# Tuning a nanobody against acylphosphatase

The target is acylphosphatase from the Terrabacteria group: MEKIRKHIIFRGSVQGVGFRYTAYYAAQQYGVSGWVRNLYDGSVEAEFEGTQADIDSTVACIDNGRFIRIESMEVERIPTEGGSVFSIR

The starting nanobody, numbered sequentially rather than by an antibody scheme: QLQLQESGPGLVKPSETLSLTCTVSGGSVSETYVRWGWIRQPPGKGLEWIGHIFYGRFTKYEPSLENRVTISVDTSKNQFSLKLSSVTAADTAVYYCARNDLRLGGTHRGQGTLVTVSS

The two are predicted to dock like this:
């Protein structure tokens, strides 16, 4: 299956609610690499690399977080980088 | 043109299950980055979020309702549904199905259907 990479800005009630840890766990579960970080404007920025199905599952798992409320996402496909690690920055 | 239409019984007896279906036209329930959800408005009160389904399988429910709510998708009919078990008079409301597009923002609702819980 072709691997792709997506850059996503998540907006809503996304900081201080366990978002980055949920993203890390979900990415490990679905074999997705990349990273996640908080931005100073209250949003969360991430890059996910994997198959489309694995990225979709990772995002859906994050959205299922009990206290996470994603209100919008800015999604852009970007070139793959390779790698096997998902990190919190 | 996207349309959402609620259907189901308008009257449900206490302790029974409220069951509603939302038929989607002009779009697909399989669309990515879209949540398909249910909200309601009890008489004289504001809108209350019930829950949604994402990617046809990931559900999230209002915590006070989660033991009684099931939301599911039927992709072959381009529909999604709500079941709310063990209803009481407090569940009387106008029920709306809704599409929440996470890329564009905002929520598109159906016209709503009144469900009355009465003996």
């Amino acid at each position: 299956m072709e691997k792709i990479r997506k850059h996503i800005i998540f907006r809503g009630s996304v900081q201080g609610v366990g978002f980055r840890y949920t993203a890390y766990y979900a990415a490990q579960q679905y074999g997705v690499s990349g990273w996640v970080r908080n931005l100073y404007d209250g949003s969360v920025e991430a890059e996910f690399e994997g198959t489309q199905a694995d990225i979709d599952s990772t995002v859906a798992c994050i959205d299922n977080g009990r206290f996470i409320r994603i209100e919008s996402m800015e999604v852009e496909r970007i070139p793959t980088e390779g790698g096997s690690v998902f990190s919190i920055r | 043109q996207l349309q959402l239409q609620e259907s189901g019984p308008g009257l449900v007896k206490p302790s029974e299950t409220l069951s509603l279906t939302c038929t989607v036209s002009g779009g697909s329930v399989s669309e990515t980055y879209v949540r398909w959800g249910w909200i309601r408005q009890p008489p004289g009160k504001g809108l209350e979020w019930i829950g949604h389904i994402f990617y046809g399988r990931f559900t999230k429910y209002e915590p006070s309702l989660e033991n009684r709510v099931t939301i599911s998708v039927d992709t072959s009919k381009n529909q999604f549904s709500l079941k709310l078990s063990s209803v009481t008079a407090a569940d009387t409301a106008v029920y709306y199905c809704a599409r929440n597009d996470l890329r564009l923002g905002g929520t598109h609702r159906g016209q709503g259907t009144l469900v009355t819980v009465s003996s």

All structures and outcomes here are computed predictions, untested by experiment.

## CDR2, CDR1 and the target helix

Round 1 tries F54I in the binder's CDR2, for no predicted gain or loss in binding. Phe54 rests against the target's helix at Val59, Ala60 and Asp63, whereas isoleucine only grazes the last two. The starting design remains the baseline.

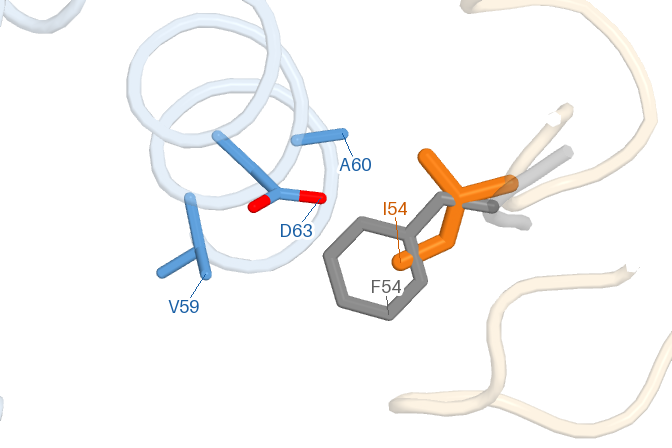
F54I, with the old side chain in gray, the new in orange, and target Val59, Ala60 and Asp63 in blue. Dashes in these pictures mark polar contacts in a single prediction; the text counts only contacts that most of the models share.

Once round 2 introduces F54Y and T59I, the modelled binder is neither tighter nor weaker. Tyr54 still covers target Ala60 and Asp63 but leaves Val59. Binder position 59, also in CDR2, only skims target Asn64 with either side chain. Neither change is kept.

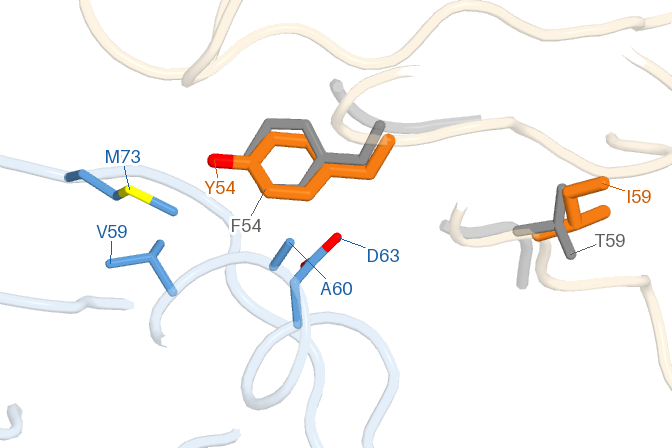
F54Y and T59I, with target Val59, Ala60, Asp63 and Met73.

Round 3 pairs R35W with Y55K, making a poorer predicted binder than the baseline. In CDR1, Arg35 forms a salt bridge with target Asp63 and a hydrogen bond to the Ile70 backbone; tryptophan merely leans on Asp63. In CDR2, Lys55 trades tyrosine's contacts with target Asp56 and Ala60 for a salt bridge to Asp56. Losing arginine's bonds may outweigh that new bridge, though either change could be responsible.

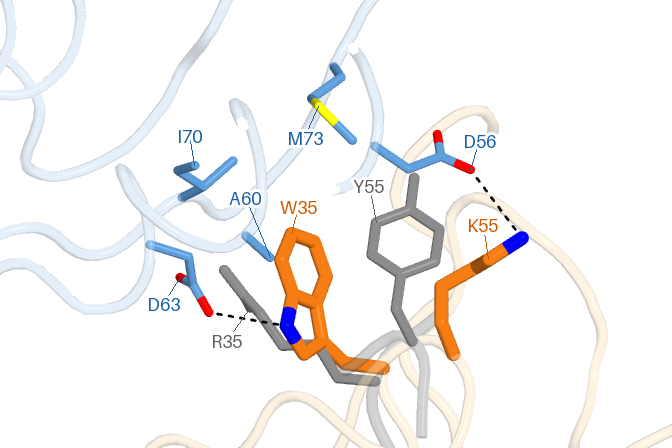
R35W and Y55K, with target Asp56, Ala60, Asp63, Ile70 and Met73.

In round 4, Y55N confers no change in predicted binding. The small asparagine gives up target Ala60 and hardly reaches Asp56, suggesting that the tyrosine ring adds little here. The baseline stands.

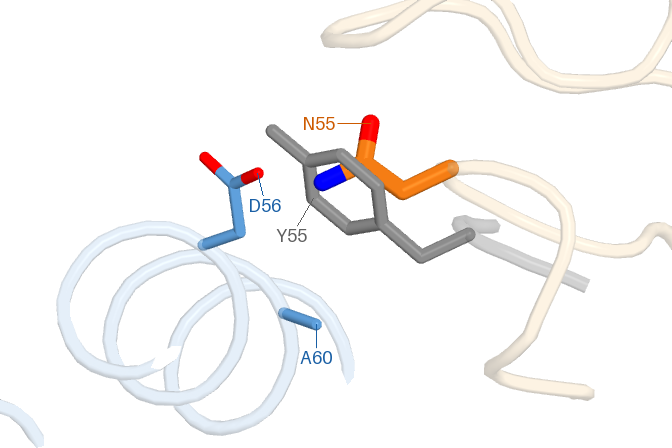
Y55N beside target Asp56 and Ala60.

Under round 5's R35G and T59V, the interface is expected to become much weaker. The variant has no reliably predicted placement, so its contacts cannot be read. Glycine removes the side chain that bonds to target Asp63 and Ile70, a likelier cause than the change at the binder's peripheral Thr59.

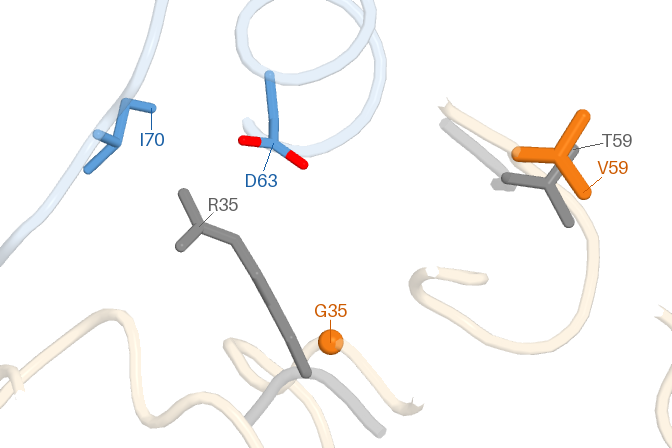
R35G and T59V, with target Asp63 and Ile70.

Round 6's F54M variant is a keeper, predicted to bind far better. Met54 holds on to target Ala60 and Asp63 while releasing Val59, and binder Phe58 picks up target Cys61. A flexible, unbranched chain may fit this helix better than an aromatic ring or branched isoleucine, though the contacts alone do not explain so large a gain. This is the new baseline.

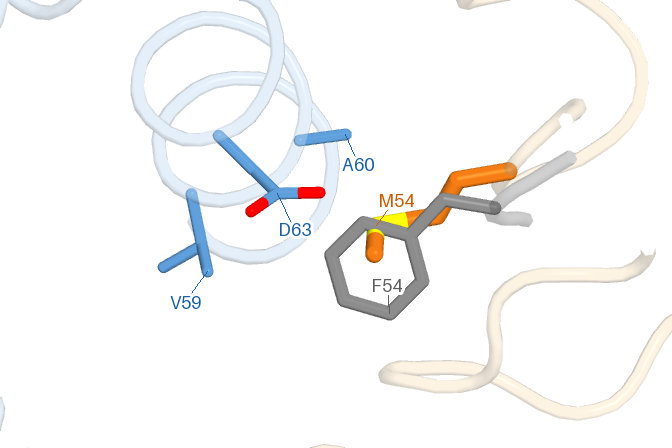
F54M beside target Val59, Ala60 and Asp63.

## CDR3 on the strand, CDR2 on the helix

Once round 7 introduces F58Y and L102K, predicted binding becomes much weaker, and no trustworthy complex emerges. In the baseline, CDR2's Phe58 lies across target Ser57, Ala60 and Cys61. CDR3's Leu102 nestles against target Ile70 and Met73, sharing a backbone hydrogen bond with the latter. A charge on that greasy patch is plausibly costly, but tyrosine's added hydroxyl could also hurt.

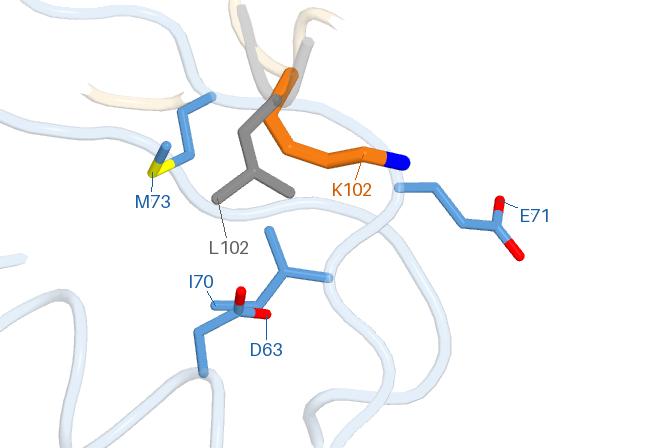
L102K, with target Asp63, Ile70, Glu71 and Met73.

Round 8 combines Y55L and G105A, making a better predicted binder, and both carry forward. Tyr55 sits against target Asp56 and Ser57 in the baseline; leucine meets Asp56 and Ala60, whose methyl group is a natural nonpolar partner. In CDR3, Gly105 brushes target Glu71, while alanine has no consistent contact. Leucine looks the likelier contributor, but this round does not separate them.

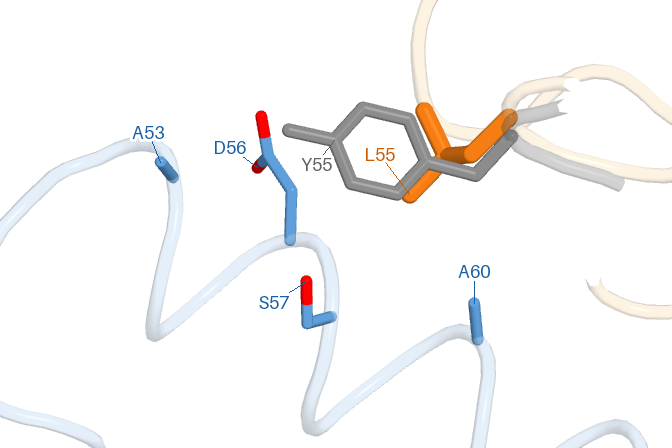
Y55L, with target Ala53, Asp56, Ser57 and Ala60.

Judged against this baseline, round 9's T59R and R103L confer no change in computed binding. Leu103 in CDR3 settles against target Met73 and Val75, which arginine only grazes. Arg59 stays at the fringe of target Asn64, and binder Lys60 ends up near the like-charged target Arg69. Better packing and repulsion might cancel, or both might be minor. Neither change stays.

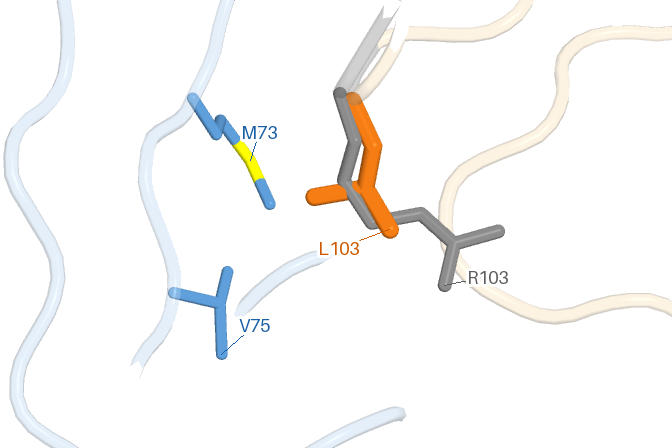
R103L beside target Met73 and Val75.

Under T59R alone, in round 10, the modelled interface is neither stronger nor weaker. Like threonine, arginine scarcely meets target Asn64, and the baseline keeps Thr59. Read alongside round 9, this suggests that R103L also has little net effect.

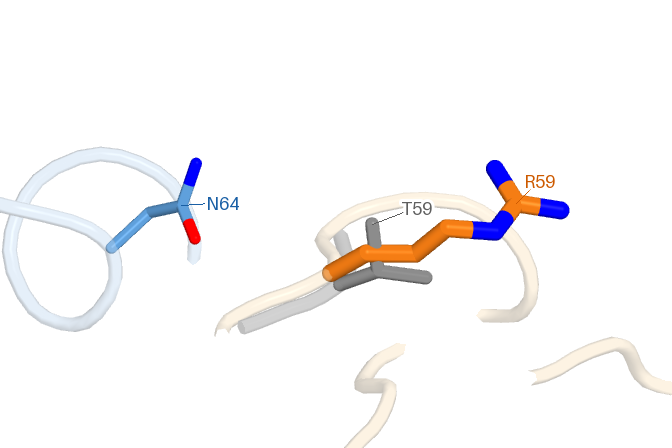
T59R beside target Asn64.

Round 11's variant, L55Y with R103Y, is one to drop, predicted to bind worse. The restored Tyr55 keeps target Asp56 but swaps Ala60 for Ser57, while Tyr103 rests on target Val75 in place of arginine's light touch on Met73 and Val75. This fits a preference for leucine at binder position 55, though again a second change clouds the comparison.

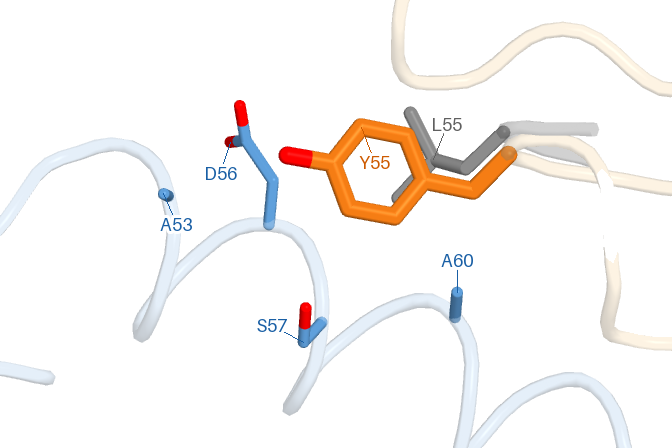
L55Y, with target Ala53, Asp56, Ser57 and Ala60.

Once L102N is introduced in round 12, the nanobody becomes a far weaker binder in the prediction. Asparagine lies against target Glu71, giving up leucine's contacts with Ile70 and Met73 and the backbone hydrogen bond. Binder Tyr33 and Arg57 also lose their hydrogen bonds to target Lys6 and Ser57, respectively. As a lone change, this is good evidence that Leu102 anchors the binder on the strand.

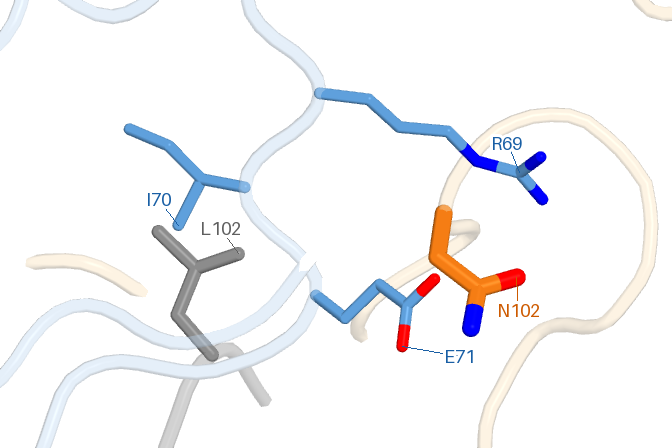
L102N, with the old binder laid onto the new pose, near target Arg69, Ile70 and Glu71.

## Around the target's Asp63 and Asp56

Relative to the baseline, round 13's R35H and T59N make an equivalent predicted binder. His35 replaces the salt bridge to target Asp63 with a hydrogen bond and close contact, and lets go of Ile70. Asn59 gains a backbone hydrogen bond with target Asn64. A polar partner for Asp63 may be enough, although Asn59 could be compensating. Neither change is adopted.

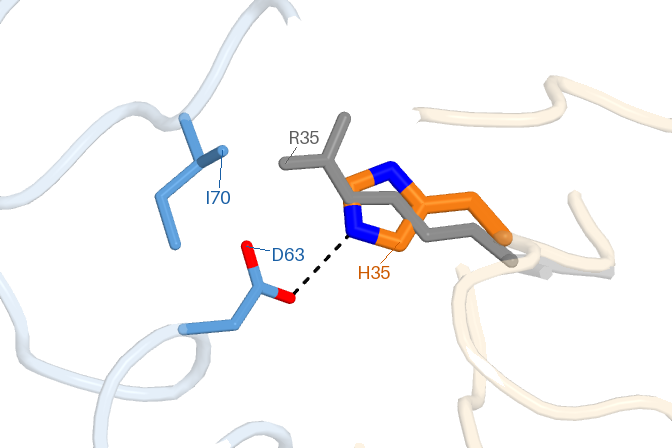
R35H beside target Asp63 and Ile70.

In round 14, T32S and K60Q confer improved predicted binding, and both join the baseline. In CDR1, Ser32 keeps threonine's hydrogen bond to target Asp56 without pressing against it. In CDR2, Lys60 hydrogen-bonds to the target backbone at Asp63, Gly65 and Ile68, whereas glutamine only brushes Asp63, Asn64 and Gly65. These thinner contacts do not explain the gain. Removing a positive charge near target Arg69 may help, but neither change is tested alone.

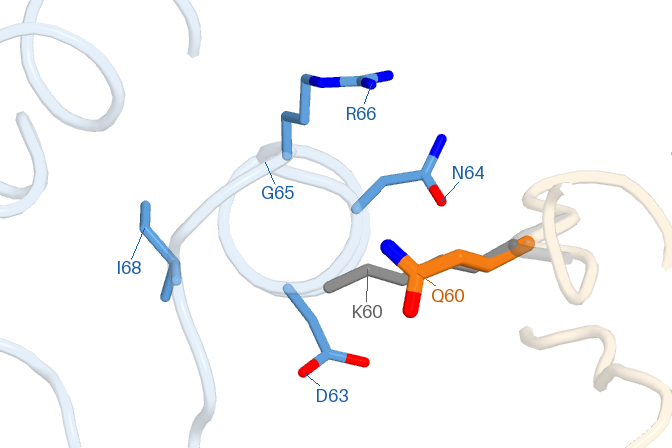
K60Q, with target Asp63, Asn64, Gly65, Arg66 and Ile68.

Under round 15's R35S and R103G, the interface is predicted to become far weaker, with no dependable pose to inspect. Serine is probably too short to replace Arg35's bonds to target Asp63 and Ile70. Glycine removes the side chain lying on target Val75 and may loosen CDR3. Either loss could matter.

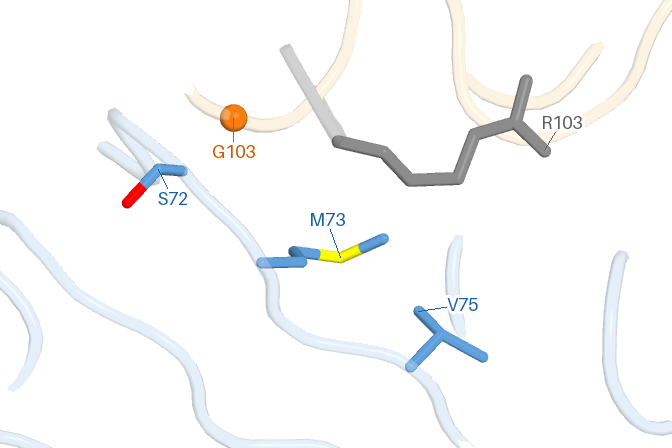
R103G, with the variant laid onto the earlier design's pose, near target Ser72, Met73 and Val75.

Round 16's variant, S32V with F58M, is a drop, with much worse computed binding. Valine touches target Asp56 but lacks serine's hydroxyl to hydrogen-bond with it. Met58 keeps target Ala60 and Cys61 but loses the ring's contact with Ser57. The damage may come from one change or both.

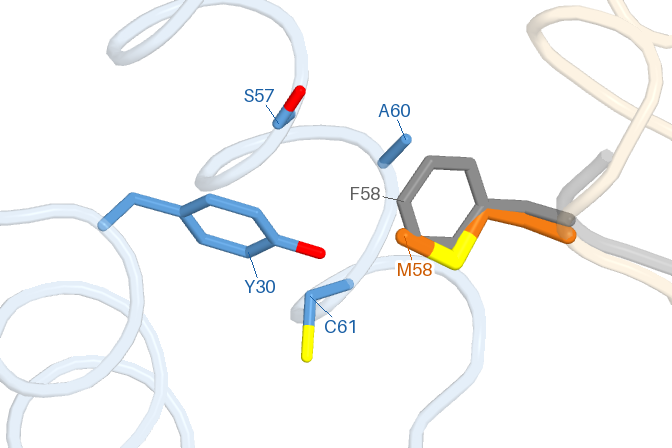
F58M, with target Tyr30, Ser57, Ala60 and Cys61.

## The whole interface

The best design is the one from round 14, carrying T32S, F54M, Y55L, K60Q and G105A. Its interface is confidently modelled, and it is predicted to bind far better than the start.

Its sequence: QLQLQESGPGLVKPSETLSLTCTVSGGSVSESYVRWGWIRQPPGKGLEWIGHIMLGRFTQYEPSLENRVTISVDTSKNQFSLKLSSVTAADTAVYYCARNDLRLAGTHRGQGTLVTVSS

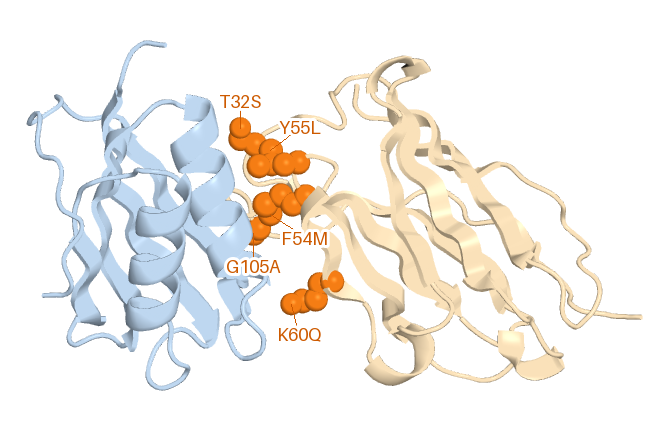
The final complex, with the target in pale blue, the binder in pale orange and side chains that differ from the start as orange spheres.

On the target's strand, the predictions favor a hydrophobic anchor: binder Leu102 against Ile70 and Met73, secured by a backbone hydrogen bond. Along the helix, they favor nonpolar CDR2 side chains, with Met54 on target Ala60, Leu55 against Asp56 and Phe58 across Ser57, Ala60 and Cys61. The evidence is cleanest for Leu102 and Met54, which are tested by single changes.

The favored designs also give the helix's aspartates polar partners: binder Ser32 for Asp56, and Arg35, or possibly histidine, for Asp63. Binder Tyr33 hydrogen-bonds to target Lys6 and Asp56, and binder Arg57 to target Ser57, though neither is varied. Binder position 59 looks tolerant, 103 accepts arginine or leucine, and glutamine at 60 is favored alongside Ser32.

The predictions argue against polar or charged residues at binder position 102. On the less certain evidence of paired changes, they also discourage tiny side chains or tryptophan at 35, losing the hydroxyl at 32, and replacing Phe58.